The target was molybdopterin converting factor, subunit 1, from Bacillota.

Target sequence: MSDIKVEVRLFAYLRENRGKVLYTNADTIRKVLDELKISDEDAHIILLNGHDADREHSLKDGDVLSIFPQVGGG

Starting antibody Fv, numbered sequentially along each chain: VH: EVQLVESGGGLVQPGKSLKLSCEASGFTFSSYSMHWVRQAPGRGLESVAYISNDGSITKYADAVKGRFTVSRDNAKNLLFLQMNILKSEDTAMYYCARDDTDGTYWGQGTMVTVSS VL: DIQMTQSPSSLPASLGDRVTINCQASQDIINAVNWYQQKPGKAPKLLIYYADNLADGVPSRFSGSGSGRDSSFTISSLESEDIGSYYCQQDLLSFWTFGPGTKLEIK

All structures and outcomes here were computed, and none was checked by experiment.

## Candidate 1: light-chain Ser94→Thr

Light-chain Ser94, in CDR-L3, only grazed target Glu7, Arg9 and Val64. The Ser94→Thr change was predicted to hurt binding. No reliable binding pose emerged, so crowding by the added methyl group was only a possible explanation. The starting design remained the running best.

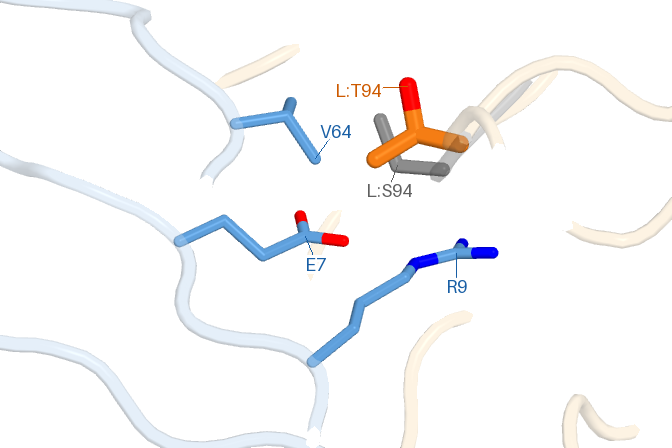
Light-chain Ser94→Thr beside target Glu7, Arg9 and Val64, with the old side chain gray, the new one orange and target residues blue. Only one of the repeated predictions is pictured each time, with dashes for its possible hydrogen bonds; the text counts only contacts that most of the models share.

## Candidate 2: light-chain Tyr50→Phe

Light-chain Tyr50, in CDR-L2, lay against target Phe11 and Arg15 and hydrogen-bonded to Arg15 and Lys20. With Tyr50→Phe, the binder was expected to grip about as tightly as the running best, and the mutation was not kept. Phenylalanine preserved the packing without the hydrogen bonds, suggesting that the hydroxyl contributed little.

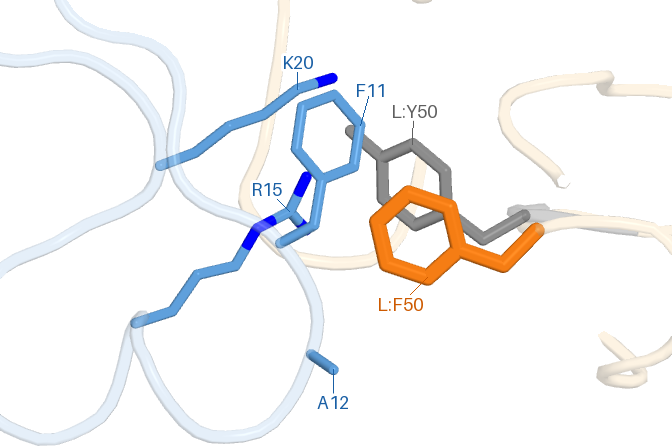
Light-chain Tyr50→Phe with target Phe11, Ala12, Arg15 and Lys20.

## Candidate 3: light-chain Asp91→Glu

Light-chain Asp91, in CDR-L3, formed salt bridges with target Arg9 and Lys20, plus a backbone hydrogen bond to Arg9. In this binder, Asp91→Glu left predicted binding essentially unaltered and was set aside. Glutamate kept those interactions and also reached target Arg15 and Phe11. However, light-chain Leu92 lost its backbone hydrogen bond to target Arg9, which may have offset the gains.

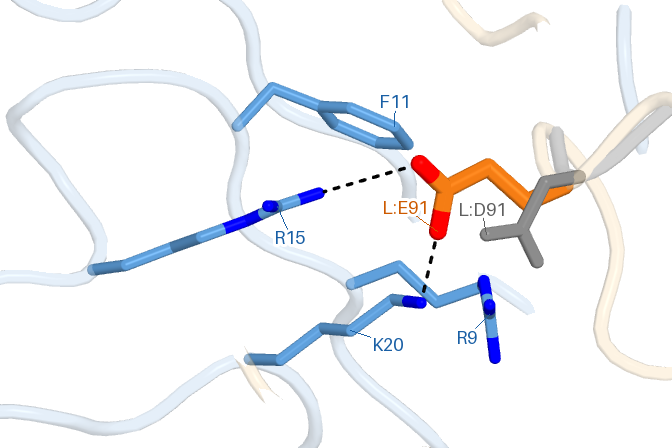
Light-chain Asp91→Glu with target Arg9, Phe11, Arg15 and Lys20.

## Candidate 4: heavy-chain Ile57→Lys, light-chain Gln27→Met and Tyr50→Ala

Heavy-chain Ile57 rested on target Lys5, light-chain Gln27 hydrogen-bonded to the backbone of target Gly50, and light-chain Tyr50 engaged target Phe11, Arg15 and Lys20. The modelled complex bearing all three mutations was likely far looser than with the running best. It had no dependable pose. Losing an aromatic ring or placing two lysines together could have been costly, but the effects could not be separated.

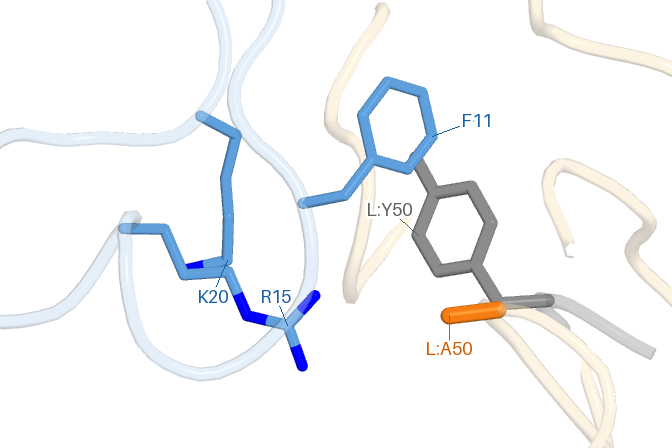
Light-chain Tyr50→Ala with target Phe11, Arg15 and Lys20.

## Candidate 5: heavy-chain Asn53→Trp

Heavy-chain Asn53, in CDR-H2, sat against target Tyr23. According to the model, Asn53→Trp likely diminished binding. The binder could not be placed with confidence. Aromatic rings can stack favorably, but an indole may have been too bulky here.

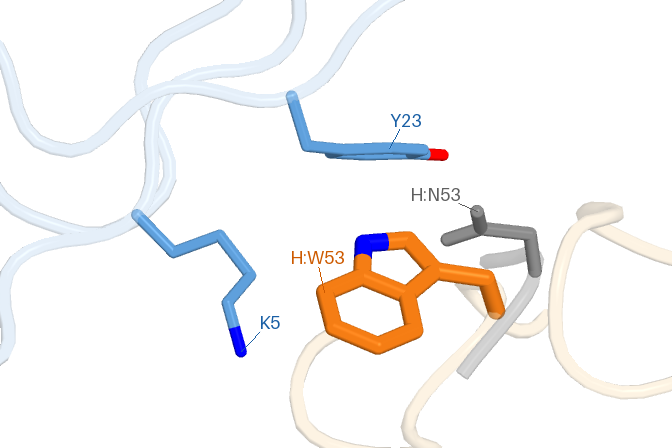
Heavy-chain Asn53→Trp with target Lys5 and Tyr23.

## Candidate 6: heavy-chain Asn53→Gly and Thr101→Arg, light-chain Tyr50→Trp

Heavy-chain Asn53 touched target Tyr23, while heavy-chain Thr101, in CDR-H3, contacted target Arg15 and Lys20. Light-chain Tyr50 met that same basic pair and target Phe11. The combined change was predicted to hurt binding severely, and it left the pose uncertain. Arginine may have been repelled by the basic patch, though no mutation was isolated.

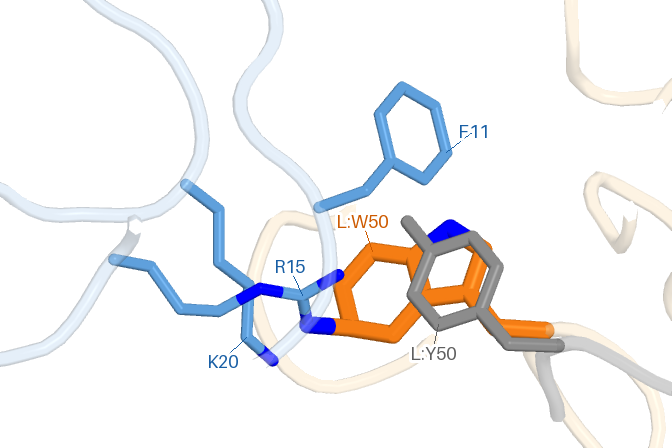
Light-chain Tyr50→Trp with target Phe11, Arg15 and Lys20.

## Candidate 7: light-chain Ser94→Gln

Light-chain Ser94 made only glancing contact with target Glu7, Arg9 and Val64. Once Ser94→Gln was made, the binder was expected to grip far more loosely than the running best. No trustworthy pose was found. Taken with the threonine result, this suggested little room for anything larger than serine.

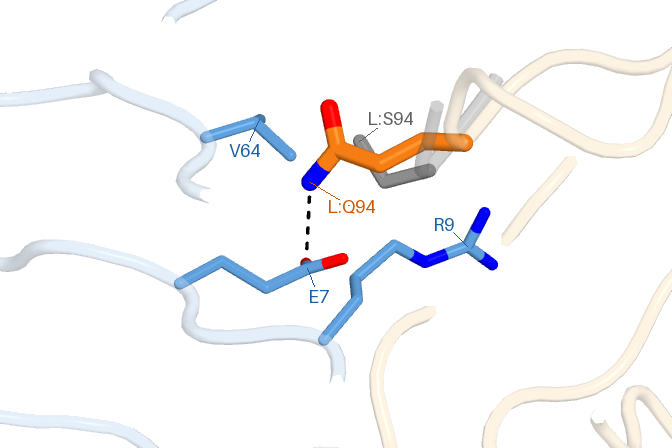
Light-chain Ser94→Gln with target Glu7, Arg9 and Val64.

## Candidate 8: light-chain Asn31→Leu

Light-chain Asn31, in CDR-L1, scarcely reached target Phe11 and Phe68. In this binder, Asn31→Leu boosted predicted binding, giving a new running best. Leucine settled against target Val71, and light-chain Ala32 gained contact with target Phe68, although heavy-chain Ser56 lost a hydrogen bond to target Lys5. Better coverage of the hydrophobic surface probably explained the gain.

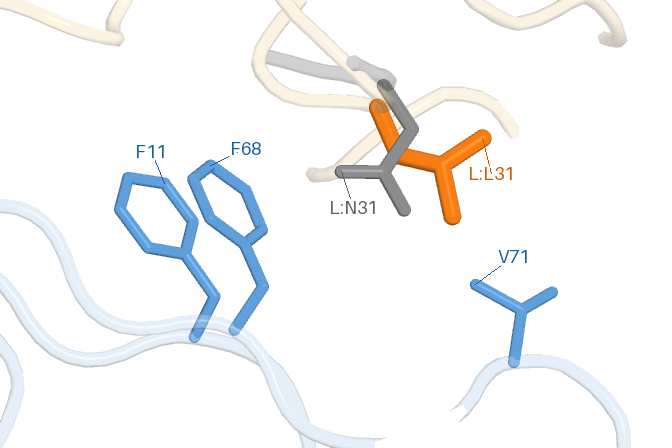
Light-chain Asn31→Leu with target Phe11, Phe68 and Val71.

## Candidate 9: heavy-chain Asp99→Trp

Heavy-chain Asp99, in CDR-H3, formed salt bridges with target Arg9 and Lys20. The complex bearing Asp99→Trp was predicted to be much looser than with the running best. Its geometry was unresolved, but a large neutral ring presumably could not replace an acid between two positive charges.

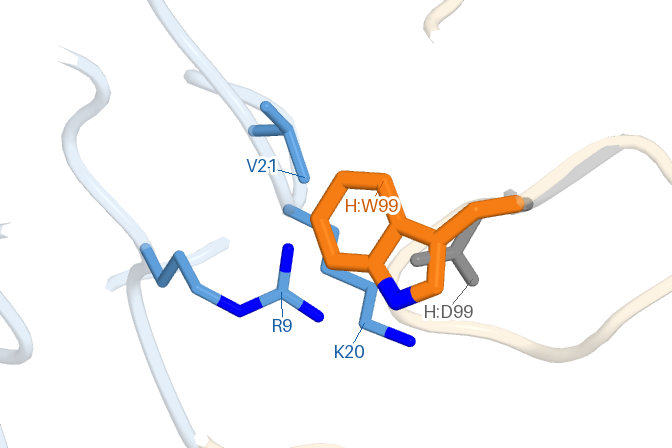
Heavy-chain Asp99→Trp laid onto the earlier design's pose, with target Arg9, Lys20 and Val21.

## Candidate 10: heavy-chain Asp99→Glu

Besides pairing with both charges, heavy-chain Asp99 leaned on target Lys20. By the model's account, Asp99→Glu likely enhanced binding greatly, and this candidate became the running best. Glutamate retained both salt bridges and added contact with target Val21, so its extra methylene seemed to offer a better reach. Light-chain Leu92 gained packing against target Ser66, while the losses included the salt bridge from light-chain Asp91 to target Arg9.

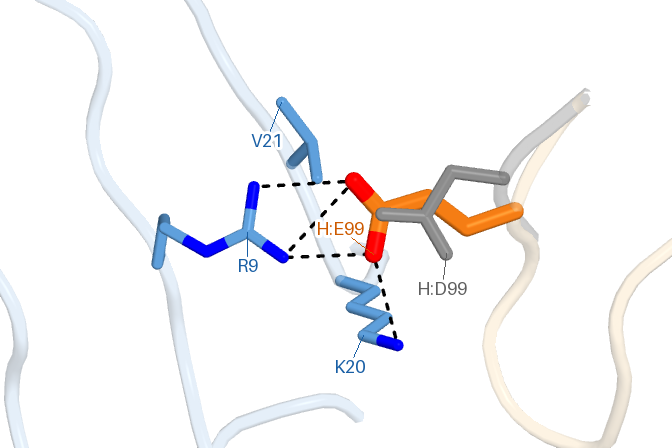
Heavy-chain Asp99→Glu with target Arg9, Lys20 and Val21.

## Candidate 11: heavy-chain Asn53→Asp

Heavy-chain Asn53 still rested on target Tyr23. The Asn53→Asp change was predicted to be roughly neutral for binding, so the running best stood. Aspartate kept that contact and added a salt bridge to target Lys5. The cost of stripping water from the charges may have cancelled their attraction.

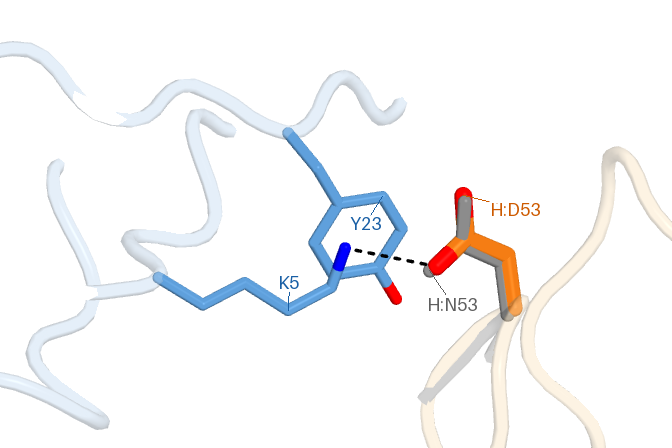
Heavy-chain Asn53→Asp with target Lys5 and Tyr23.

## Candidate 12: light-chain Ser94→Gly

Light-chain Ser94 continued to brush target Glu7, Arg9 and Val64. With Ser94→Gly, the binder was expected to hold the target more loosely than the running best did. Glycine skimmed the same residues, but heavy-chain Ile57 and Glu99 lost contact with target Gly62 and Val21, respectively. Serine may have supported a loop shape that the more flexible glycine could not.

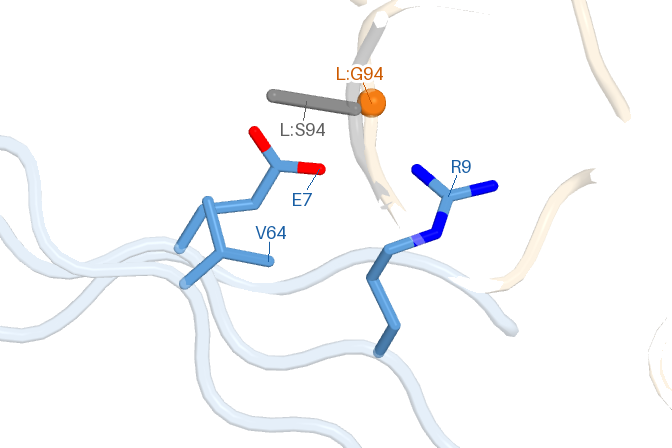
Light-chain Ser94→Gly with target Glu7, Arg9 and Val64.

## Candidate 13: heavy-chain Ser33→Asp

Heavy-chain Ser33, in CDR-H1, made marginal contact with target Tyr23. In this binder, Ser33→Asp sharply reduced predicted binding. Without a credible pose, the contacts offered no explanation, though repulsion from nearby target Glu7 was possible.

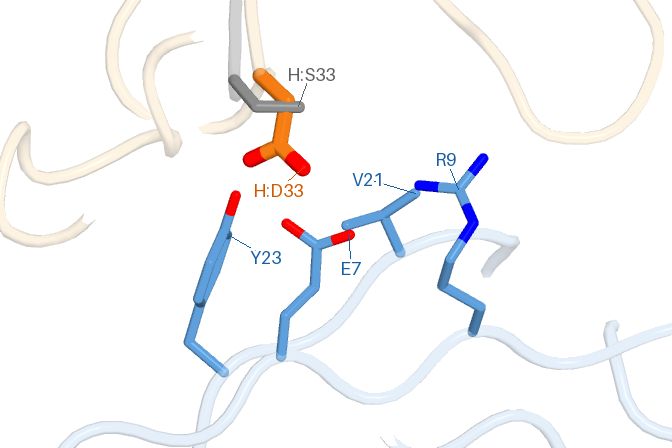
Heavy-chain Ser33→Asp laid onto the earlier design's pose, with target Glu7, Arg9, Val21 and Tyr23.

## Candidate 14: light-chain Asp91→Ala

Light-chain Asp91 now had a salt bridge to target Lys20 and a backbone hydrogen bond to target Arg9. The modelled complex bearing Asp91→Ala was likely far looser than with the running best. Alanine kept only the backbone bond, and heavy-chain Glu99 also lost its salt bridge to target Lys20 and its contact with Val21. Since glutamate had been tolerated earlier, the negative charge appeared to be what mattered.

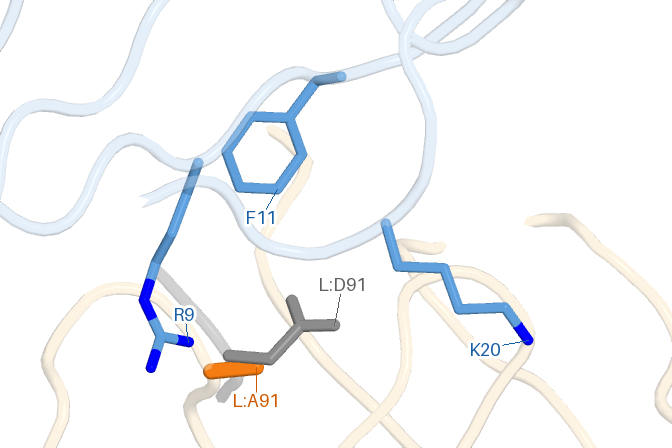
Light-chain Asp91→Ala with target Arg9, Phe11 and Lys20.

## Candidate 15: heavy-chain Asn53→Asp and Thr101→Ser, light-chain Asp52→Thr

Heavy-chain Asn53 touched target Tyr23, and heavy-chain Thr101 met target Arg15 through packing and a backbone hydrogen bond. Light-chain Asp52, in CDR-L2, had no consistent target contact. The model indicated that the three mutations together likely enhanced binding, and all entered the running best.

Heavy-chain Asp53 added a salt bridge to target Lys5, heavy-chain Ser101 hydrogen-bonded to the backbone of target Lys20, and light-chain Thr52 found no steady partner. Asn53→Asp alone had been neutral, so the gain probably required at least one of the other two.

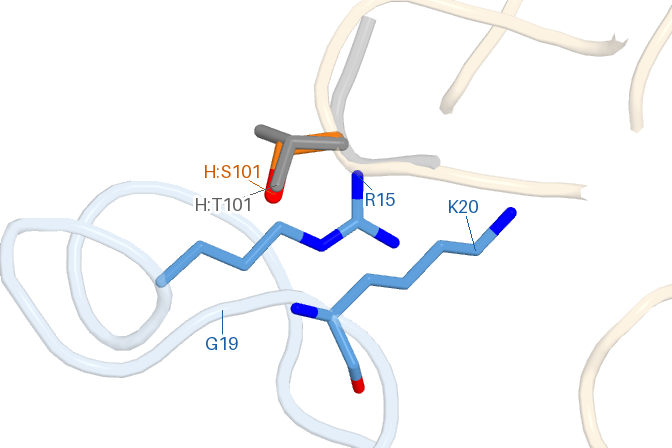
Heavy-chain Thr101→Ser with target Arg15, Gly19 and Lys20.

## Candidate 16: light-chain Leu31→Asp

Light-chain Leu31 lay against target Val71. The Leu31→Asp change was predicted to hurt binding. Aspartate lost that contact and merely grazed target Phe68. Like the original asparagine, it was probably too polar for this patch.

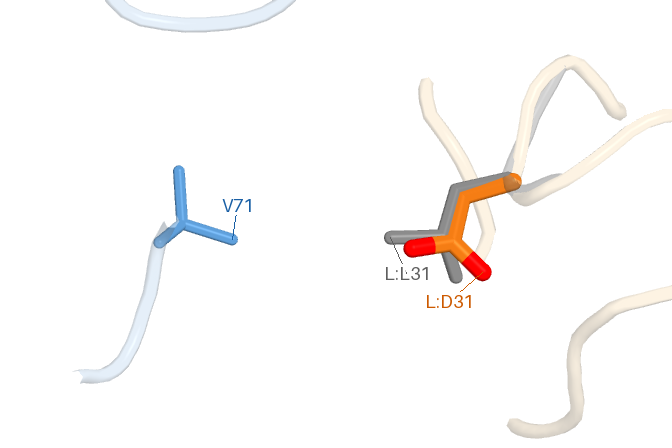
Light-chain Leu31→Asp with target Val71.

## Candidate 17: heavy-chain Asp53→Glu and Asp100→Ser, light-chain Leu31→Ile

Heavy-chain Asp53 engaged target Lys5 and Tyr23, heavy-chain Asp100 hardly reached target Lys20, and light-chain Leu31 covered target Val71. Once all three were mutated, the binder was expected to grip much more loosely than the running best. The substitutions were chemically modest, yet no reliable pose remained to show which was responsible.

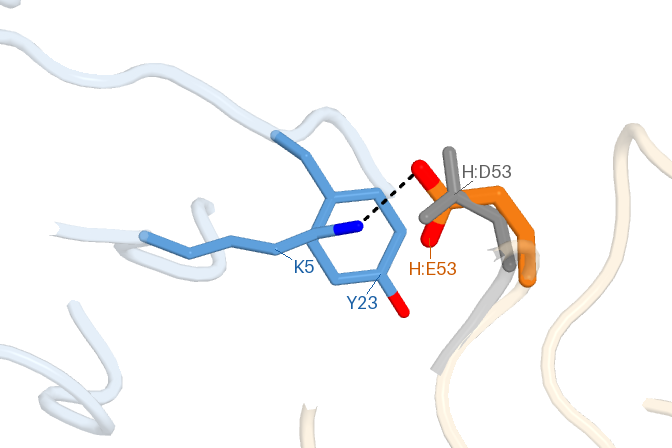
Heavy-chain Asp53→Glu with target Lys5 and Tyr23.

## Candidate 18: heavy-chain Asp53→Ser, light-chain Asp28→Val and Ile29→Tyr

Heavy-chain Asp53 paired with target Lys5 and rested on Tyr23. In CDR-L1, light-chain Asp28 had no stable target contact, and light-chain Ile29 just brushed target Phe68. In this binder, the combination greatly reduced predicted binding, leaving the pose undetermined. A bulky tyrosine might have distorted CDR-L1, but no single mutation could be blamed.

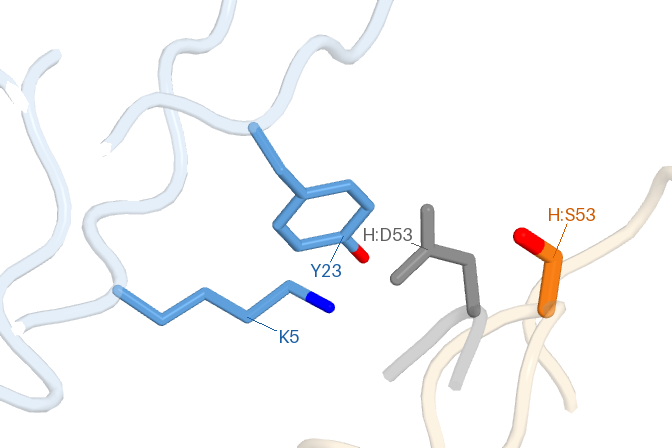
Heavy-chain Asp53→Ser with target Lys5 and Tyr23.

## The overall best and what the predictions favored

Candidate 15 was the overall best, with a confidently modelled interface and far better predicted binding than the start. It carried heavy-chain Asn53→Asp, Asp99→Glu and Thr101→Ser, with light-chain Asn31→Leu and Asp52→Thr.

Final sequence: VH: EVQLVESGGGLVQPGKSLKLSCEASGFTFSSYSMHWVRQAPGRGLESVAYISDDGSITKYADAVKGRFTVSRDNAKNLLFLQMNILKSEDTAMYYCAREDSDGTYWGQGTMVTVSS VL: DIQMTQSPSSLPASLGDRVTINCQASQDIILAVNWYQQKPGKAPKLLIYYATNLADGVPSRFSGSGSGRDSSFTISSLESEDIGSYYCQQDLLSFWTFGPGTKLEIK

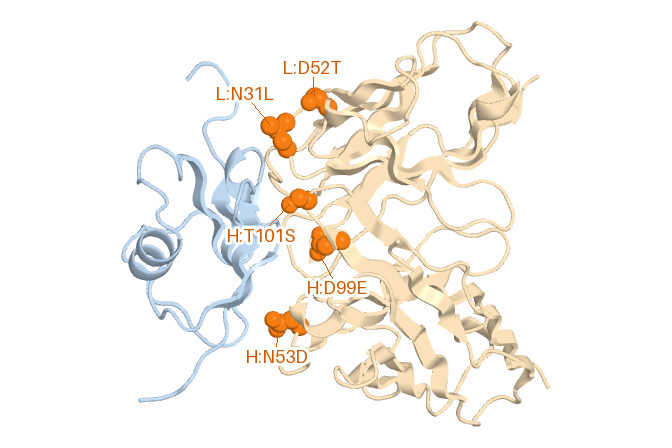
The whole final complex, with the target pale blue, the binder pale orange and side chains that differ from the start as orange spheres.

Above all, the predictions favored acids facing target Arg9 and Lys20: glutamate at heavy-chain 99 and a carboxylate at light-chain 91. They also favored nonpolar cover for target Phe11, Ile45, Leu47, Phe68 and Val71. This came from light-chain Ile30, Leu31, Ala32 and Leu92, together with an aromatic ring at light-chain 50, where tyrosine and phenylalanine fared alike.

Around target Lys5, Glu7 and Tyr23, the best model used hydrogen bonds from heavy-chain Tyr50 and salt bridges from heavy-chain Asp53 and Asp54, although adding a salt bridge did not by itself ensure a gain.

The predictions argued against removing the acid at heavy-chain 99 or light-chain 91, putting tryptophan at heavy-chain 53, or putting aspartate at heavy-chain 33 or light-chain 31. They also favored leaving light-chain Ser94 alone, since both larger and smaller replacements weakened predicted binding despite its faint contact with the target.